# An antibody Fv against a Klebsiella type IV secretion protein

The starting design was an antibody Fv set against a helical surface of a type IV secretion system protein from Klebsiella pneumoniae. Numbering is sequential along each chain, without an antibody scheme.

Target: KDIQLEQTDEIQNQVSQALGEINSLSNRVALAKDSKESQDLANSIQLKSVMLNTLTTQWEMSVKAADKREKVLEAERVKQWNQQQLNAPTADLNNL

Starting Fv: VH: EVQLVESGGGLVQPGGSLRLSCATSGFTFSDYNMSWVRQPPGKALEWLGFIQSKKYGETTEYSASVKGRFSISRDNSQSILYLQMNTLRAEDSATYYCARNRGSGLRLAYWGQGTSVTVSS VL: DIVMTQSPSSLAVSAGEKVTMSCKSSQSLTLGNIKSAFLAWYQQKPGQSPKLLIYWLSRRHSGVPDRFTGSGSGTDFTLTINGVQAEDLAVYYCKQNFIIQTFGGGTKLELK

A model of the two together, with the target as the first chain:
Amino acid sequence: KDIQLEQTDEIQNQVSQALGEINSLSNRVALAKDSKESQDLANSIQLKSVMLNTLTTQWEMSVKAADKREKVLEAERVKQWNQQQLNAPTADLNNL
Amino acid sequence: EVQLVESGGGLVQPGGSLRLSCATSGFTFSDYNMSWVRQPPGKALEWLGFIQSKKYGETTEYSASVKGRFSISRDNSQSILYLQMNTLRAEDSATYYCARNRGSGLRLAYWGQGTSVTVSS
Amino acid sequence: DIVMTQSPSSLAVSAGEKVTMSCKSSQSLTLGNIKSAFLAWYQQKPGQSPKLLIYWLSRRHSGVPDRFTGSGSGTDFTLTINGVQAEDLAVYYCKQNFIIQTFGGGTKLELK
């Protein structure tokens, strides 16, 4: 099931949007006309940075969960293949 | 099966306008971000922009090279993605691809075959 | 406006050889200490549309053989093909996945 990958893709999109907003605010700091505007922009960057850290942690956890699920599914496929080999009847294909 | 079919390309003069369409089928169109990418003959791929899914408000983002001249829109009832190209220049000559993002994400998982746009006098 | 620089622009190798190609970004594409990045690789065979190959730095898209591996961090990224095959003849593009996305210039792979 791809629900976990879809959530991971959505979190990546949200991280990318937050990064874009921080970059935009940072460019505005360079153009700030006084110390109040500069401080207001710095406060906004700090708040967005906290949100970015949270989103990045969520993204990492989601990627790790997807990797664990993929390994479990792969192990199950190998187990089923091995069981089928043990239960398969022997066939003489040389006499076709 | 997911299908993306671009149309609307052709020959157009500099300064002109052209609207490309991407007809889609095989998935619930409104759930997906959709993107446009172009490739001039013999040159690299160039990302043009995307439009977000209905869940994310269908907002758009554009590369600097086309922002202000190109507009991406979608018709969720007909499952069609559009690219409106205005003030066309010779450097806009390319094959134009539509692509379906993976869900509301950013990776481009499915691509159409492209439609050719030639801007010349 | 993140610039993606790929090298070499083309290379030729024999079947079965290991190939590496470089993608460098003008800004870091990694976040914190996580082993992932806002980077994807695309394959475009002659006369075909591009196909997604690798996403989130190193995760293979469904159906991509395990001979393809993506790696790197910060601003330096590598696509490796371990045991190149004839069907791998293509141009390979990296793309950064911040909200305003950009492709690299591509690396053309040819077989001798």
């Amino acid at each position: 099931k791809d629900i976990q990958l879809e959530q991971t893709d959505e979190i990546q999109n949200q991280v990318s949007q937050a990064l874009g907003e921080i970059n935009s605010l940072s460019n505005r700091v360079a153009l700030a006309k006084d110390s109040k505007e500069s401080q207001d922009l710095a406060n906004s960057i700090q708040l967005k940075s906290v949100m970015l850290n949270t989103l990045t942690t969520q993204w990492e956890m989601s990627v790790k969960a997807a990797d664990k699920r993929e390994k479990v599914l792969e192990a199950e496929r190998v187990k089923q293949w091995n069981q089928q080999q043990l239960n398969a009847p022997t066939a003489d294909l040389n006499n076709l | 099966e997911v299908q993306l079919v671009e149309s609307g390309g052709g020959l157009v003069q500099p300064g002109g306008s052209l609207r490309l369409s991407c007809a889609t089928s095989g998935f619930t169109f409104s759930d997906y971000n959709m993107s446009w990418v172009r490739q001039p003959p013999g040159k690299a791929l160039e990302w043009l922009g995307f439009i977000q899914s209905k869940k994310y408000g269908e907002t758009t983002e554009y590369s600097a090279s086309v922002k202000g001249r190109f507009s991406i829109s979608r018709d969720n009832s007909q499952s069609i993605l559009y690219l409106q190209m205005n003030t066309l220049r010779a450097e806009d000559s390319a094959t134009y691809y539509c692509a379906r993002n993976r869900g509301s994400g950013l990776r481009l998982a499915y691509w159409g075959q492209g439609t050719s746009v030639t801007v010349s006098s | 406006d993140i610039v993606m620089t790929q090298s070499p622009s083309s290379l030729a190798v024999s079947a079965g050889e290991k190939v590496t190609m470089s993608c460098k970004s003008s800004q870091s594409l990694t976040l914190g200490n996580i082993k992932s990045a806002f980077l994807a690789w695309y394959q475009q065979k002659p006369g075909q549309s591009p196909k997604l190959l690798i996403y989130w730095l190193s995760r293979r898209h469904s159906g991509v053989p395990d001979r393809f591996t993506g790696s790197g961090s910060g601003t330096d990224f590598t696509l490796t093909i371990n045991g190149v095959q004839a069907e791998d003849l293509a141009v390979y593009y990296c793309k950064q996945n911040f909200i305003i996305q950009t492709f690299g210039g591509g690396t053309k792979l040819e077989l001798k």

The heavy chain's CDR-H2 and CDR-H3 met a polar stretch around target Asp9, Glu10 and Asn13. The light chain covered target Gln12, Val15 and Leu19 and reached across to Thr56, Trp59 and Asp67.

All structures and binding effects described here were computed, and none was measured. Each mutant was built from and compared with the reference, the best design up to that point.

## CDR-H3 and the light-chain loops

Heavy-chain R107M + light-chain R59N was predicted to be harmless. Both salt bridges, to target Asp9 and Asp67 respectively, disappeared, but heavy-chain Arg102 shifted its pairing from target Glu6 to Asp9, perhaps compensating. The reference stayed.

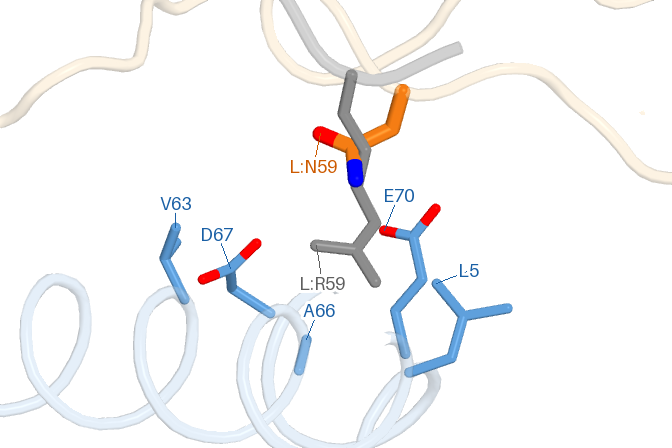
Light-chain R59N near target Ala66 and Asp67, with the old side chain gray, the new one orange and target residues blue, as in all close-ups. Throughout, dashed lines are the polar contacts of just the one model drawn; the description keeps to bonds found in a majority of the models.

Heavy-chain R107F + light-chain F38M was expected to leave affinity about unchanged, and was not kept. Phe107 lay against target Gln12 while heavy-chain Arg102 again took over Asp9. Met38 retained target Gln12 and Val15 but exchanged Trp59 for Ser16.

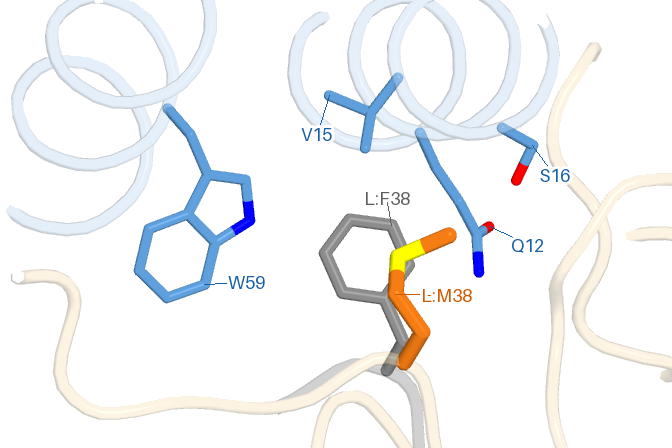
Light-chain F38M with target Gln12, Val15, Ser16 and Trp59.

Heavy-chain G105Y + light-chain I34R was predicted to destabilize the complex severely. Gly105 had sat near target Asp9 and Asn13, and Ile34 against Trp59 and Glu60. The mutant could not be placed reliably, so crowding at the glycine or loss of a hydrophobic contact remained guesses.

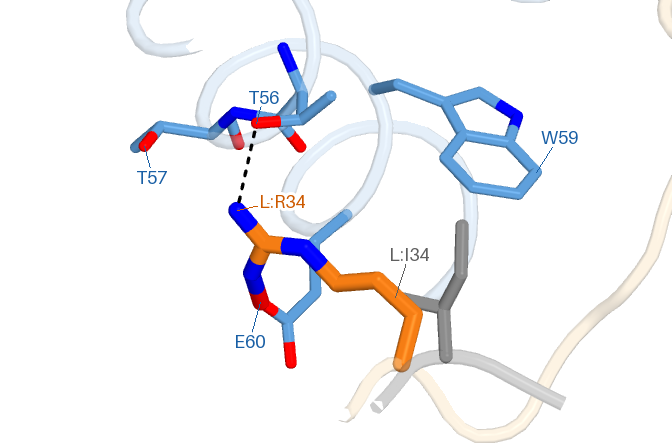
Light-chain I34R with target Thr56, Trp59 and Glu60.

Heavy-chain S104D + light-chain R59G was expected to reduce affinity sharply. No trustworthy binding mode emerged. Ser104 had rested against target Glu10, where an aspartate could be repelled, and glycine removed the side chain that had paired with target Asp67.

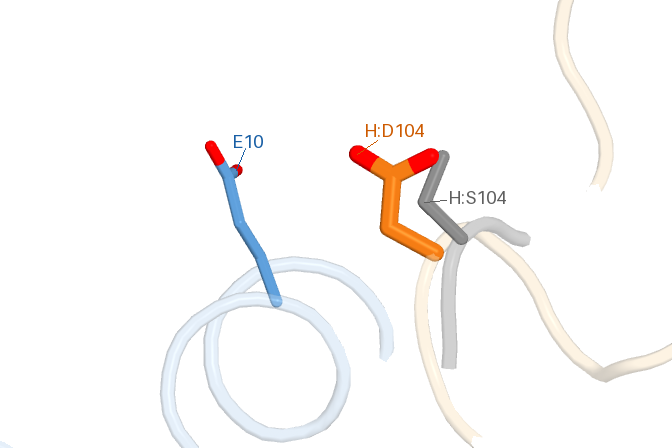
Heavy-chain S104D beside target Glu10.

## CDR-L3 and CDR-H3 along the first helix

Light-chain N97D + I99L was predicted to boost binding, and became the reference. The backbone hydrogen bond from position 97 moved from target Ser16 to Gln12. Where Ile99 had only grazed target Ser16, Leu99 settled against Ser16 and Gln17, suggesting a better-fitting shape, although the mutations were not separated.

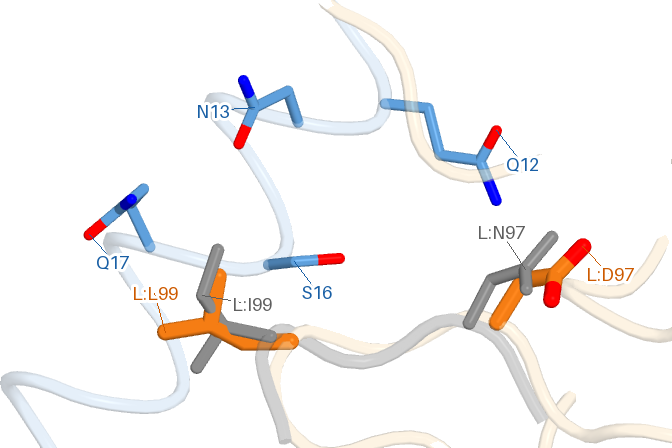
Light-chain I99L and N97D with target Gln12, Asn13, Ser16 and Gln17.

Heavy-chain R107N + light-chain I100T was expected to enhance affinity, and both were carried forward. Asn107 replaced the salt bridge to target Asp9 with a hydrogen bond to Gln12, leaving Asp9 to heavy-chain Arg102. A short amide may have suited this spot, though position 100, which made no persistent target contact before or after, could have helped indirectly.

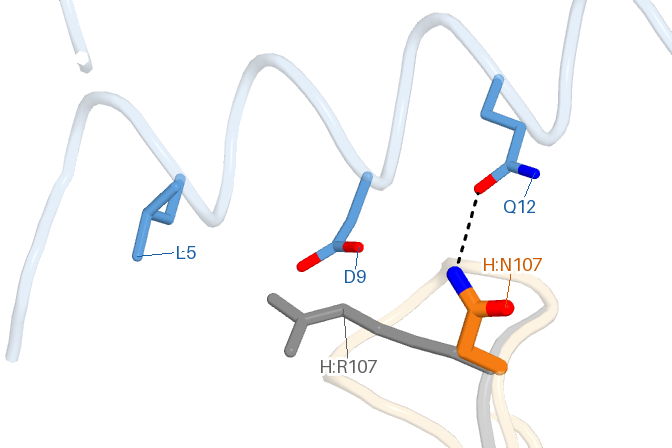
Heavy-chain R107N with target Leu5, Asp9 and Gln12.

Heavy-chain G105K + light-chain F98N was predicted to be very harmful. Lys105 gained little contact, while heavy-chain Gln52, Ser104 and Leu106 all lost their hold on target Asn13, as though the lysine had displaced the loop. Asn98 still met target Leu19, but offered it a polar group in place of a ring.

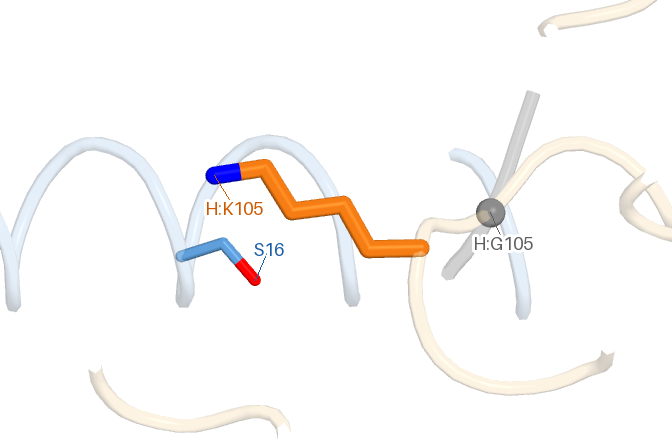
Heavy-chain G105K near target Ser16, with the old binder laid onto the new pose.

Heavy-chain L106Y + N107Q was predicted to diminish binding. Tyr106 kept the leucine's contacts with target Gln12 and Asn13 and added hydrogen bonds to Asn13 and Ser16. However, the longer Gln107 lost the bond to target Gln12, and heavy-chain Arg102 and light-chain Trp56 no longer nestled against Asp9, losses that may have outweighed the gains.

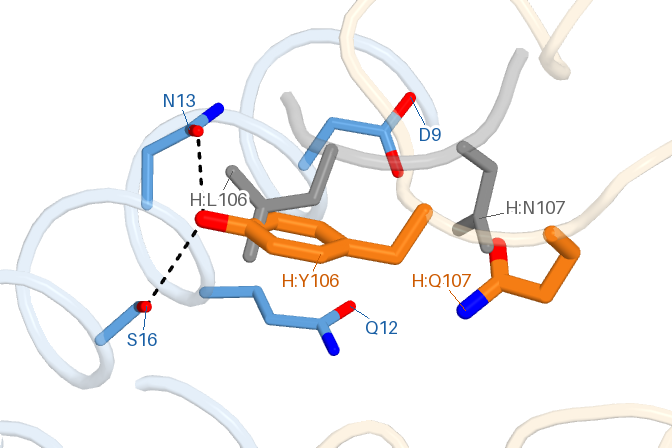
Heavy-chain L106Y and N107Q with target Asp9, Gln12, Asn13 and Ser16.

Light-chain D97N + F98L was predicted to stabilize the complex, giving a new reference. The restored Asn97 hydrogen-bonded to target Gln12, which the aspartate had by then only skimmed. Leu98 kept the contact with target Leu19 and added a backbone hydrogen bond to Ser16, perhaps because a smaller hydrophobe let the loop approach. The backbone of light-chain Lys35 and Ser36 also engaged target Glu60.

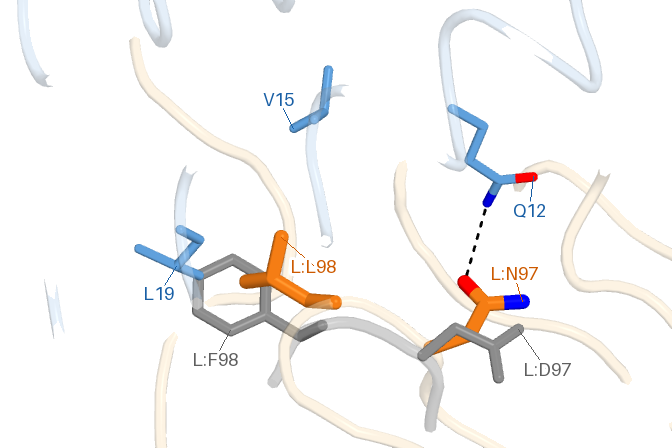
Light-chain F98L and D97N with target Gln12, Val15 and Leu19.

Heavy-chain R102E + light-chain L98F was expected to reduce affinity greatly. The salt bridge to target Asp9 vanished, the Fv shifted, and light-chain hydrogen bonds to target Gln12, Ser16 and Glu60 were lost. Since earlier references had carried Phe98, placing an acid opposite Asp9 seemed the likelier main cause.

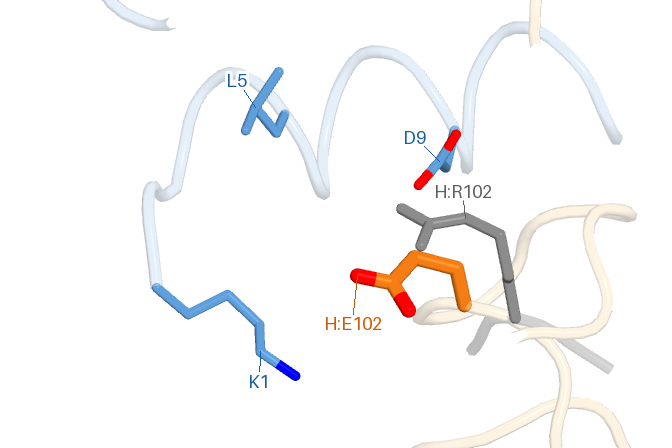
Heavy-chain R102E with target Lys1, Leu5 and Asp9.

## The Trp59 patch and the heavy-chain loops

Heavy-chain A109D + light-chain S36T was predicted to be neutral, and the reference stood. Position 109 stayed clear of the target. Thr36 kept the contact with target Trp59 but lost the backbone bond to Glu60, while in a shifted pose heavy-chain Tyr32 and Asn107 bonded to target Glu6 and Asp9.

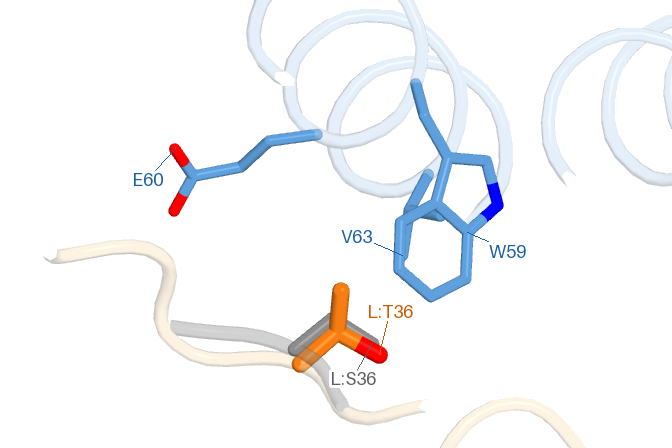
Light-chain S36T with target Trp59, Glu60 and Val63.

Light-chain L31S + A37F was predicted to diminish binding markedly. Ser31 gave up the leucine's close contact with target Thr56. Phe37 reached target Trp59 and Val63, but light-chain Lys35 and Ser36 lost their bonds to Glu60, and Ser36 left Trp59. The ring may have pried the loop away just as its hydrophobic anchor was shortened.

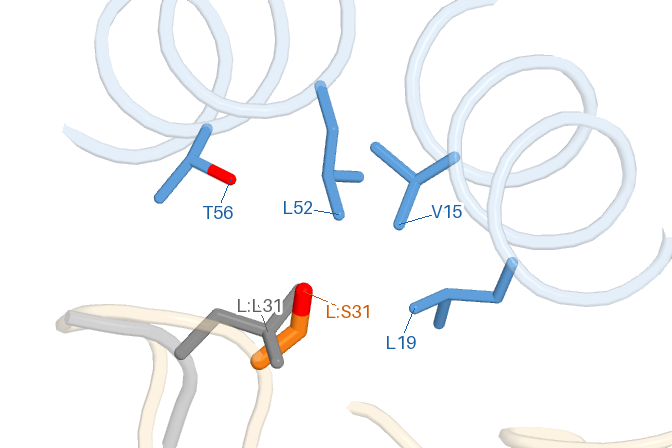
Light-chain L31S with target Val15, Leu19, Leu52 and Thr56.

Light-chain F38Y + R59P was predicted to be harmful. Tyr38 met the same target residues as the phenylalanine, whereas Pro59 lost the salt bridge to Asp67, and light-chain Leu31 and Ile34 left target Thr56. That bridge had been dispensable earlier, so the added hydroxyl or proline's backbone constraint may have mattered more.

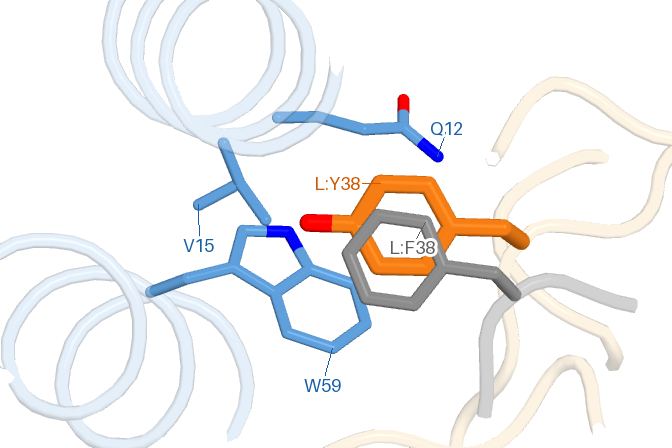
Light-chain F38Y with target Gln12, Val15 and Trp59.

Heavy-chain S104K + G105D was predicted to destabilize the complex drastically, and yielded no dependable structure. Ser104 had bonded to target Asn13 through its backbone, with Gly105 alongside. Every mutant at either position had fared badly, whatever the charge, suggesting that this turn needed small residues.

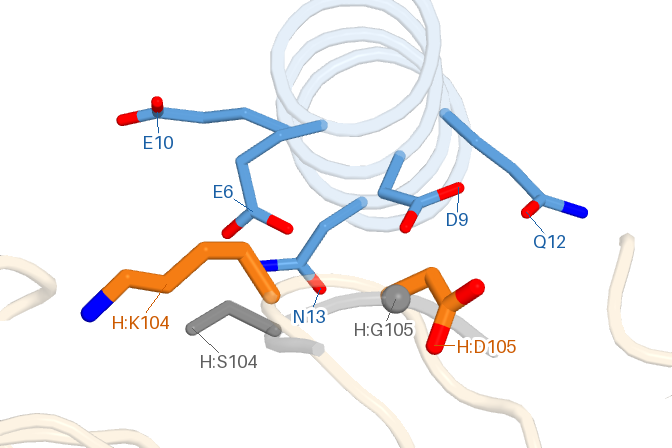
Heavy-chain S104K and G105D with target Asp9, Glu10 and Asn13.

Heavy-chain K55R + light-chain S36T was expected to make little difference to affinity, and was not adopted. Arg55 preserved the salt bridge to target Glu10, so either base appeared to serve. Thr36 again stayed against target Trp59 without the bond to Glu60.

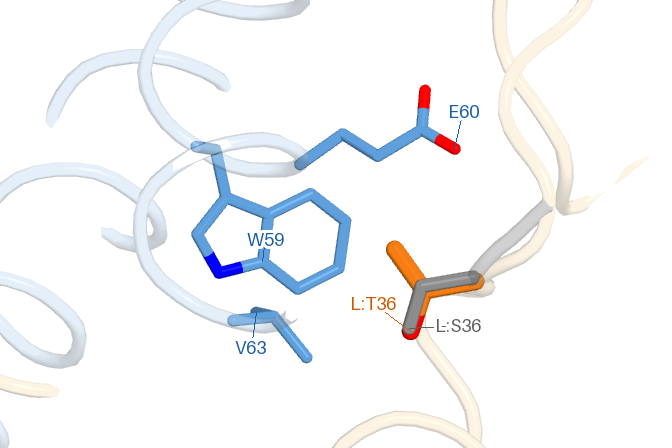
Light-chain S36T beside target Trp59 and Glu60.

Heavy-chain F50L + light-chain F38S was expected to reduce affinity. Leu50 lost only glancing contacts with target Asn13 and Gln17. Ser38 largely vacated the space between target Gln12, Val15 and Trp59, which looked like the greater cost.

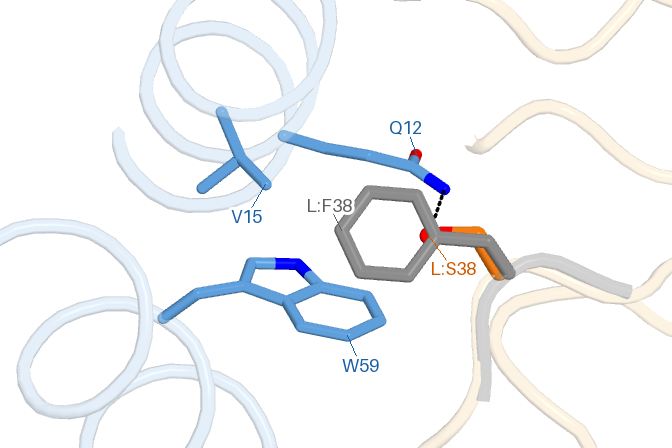
Light-chain F38S with target Gln12, Val15 and Trp59.

Light-chain I34D + F38M was predicted to diminish binding. Met38 retained the phenylalanine's partners, but Asp34 withdrew from target Thr56, Trp59 and Glu60, and the backbone bonds to Glu60 moved to light-chain Gly32 and Asn33. With methionine tolerated earlier, replacing a hydrophobe with an acid beside Glu60 was the more plausible culprit.

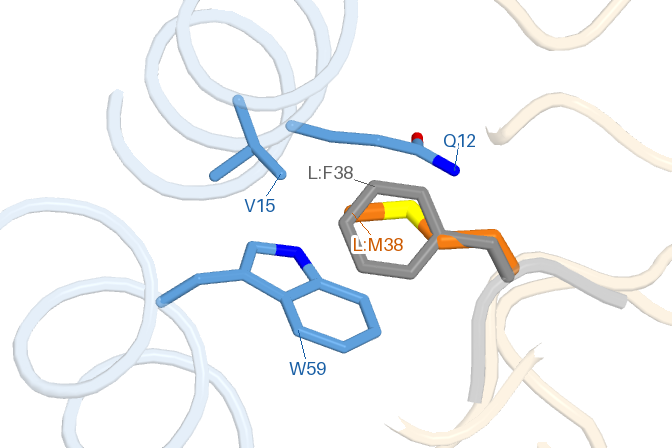
Light-chain F38M with target Gln12, Val15 and Trp59.

Heavy-chain L106Y + light-chain I34K was predicted to destabilize the complex. Lys34 formed a salt bridge with target Glu60 but left Trp59. Tyr106 bonded to target Asn13 but left Gln12, which also lost its hydrogen bonds to heavy-chain Asn107 and light-chain Trp56. The new polar contacts apparently did not repay those losses.

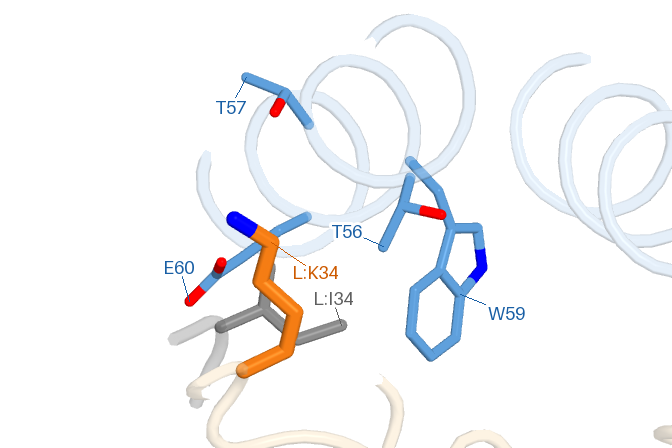
Light-chain I34K with target Thr56, Trp59 and Glu60.

## The interface as a whole

The best design carried heavy-chain R107N and light-chain F98L + I99L + I100T, with light-chain Asn97 restored. It had a confidently modelled interface and was expected to bind far better than the start.

Final Fv: VH: EVQLVESGGGLVQPGGSLRLSCATSGFTFSDYNMSWVRQPPGKALEWLGFIQSKKYGETTEYSASVKGRFSISRDNSQSILYLQMNTLRAEDSATYYCARNRGSGLNLAYWGQGTSVTVSS VL: DIVMTQSPSSLAVSAGEKVTMSCKSSQSLTLGNIKSAFLAWYQQKPGQSPKLLIYWLSRRHSGVPDRFTGSGSGTDFTLTINGVQAEDLAVYYCKQNLLTQTFGGGTKLELK

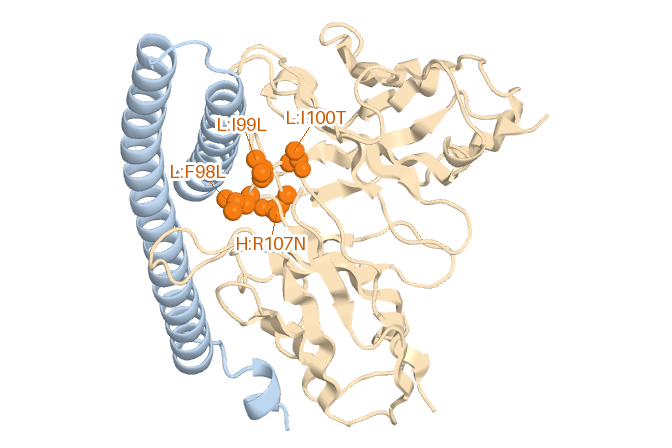
The final complex, with the target pale blue, the binder pale orange and side chains that differ from the start as orange spheres.

Along the target's first helix, the predictions favored bases opposite the acids: heavy-chain Arg102 for Asp9, and lysine or arginine at heavy-chain 55 for Glu10. Target Gln12 was best served by the short amides of heavy-chain Asn107 and light-chain Asn97, together with light-chain Trp56. Around target Asn13 they favored heavy-chain Gln52, small residues at 104 and 105, and leucine at 106. Target Leu19 suited leucines at light-chain 98 and 99.

Around target Thr56 and Trp59, the predictions favored hydrophobic side chains: light-chain Leu31, Ile34 and Phe38, with methionine a possible substitute at 38. The salt bridge to target Asp67 appeared optional.

Although mutations always came in pairs, the predictions argued against an acid at heavy-chain 102, bulk or charge at heavy-chain 104 and 105, tyrosine at heavy-chain 106, either charge at light-chain 34, and small polar replacements for the light chain's hydrophobic anchors.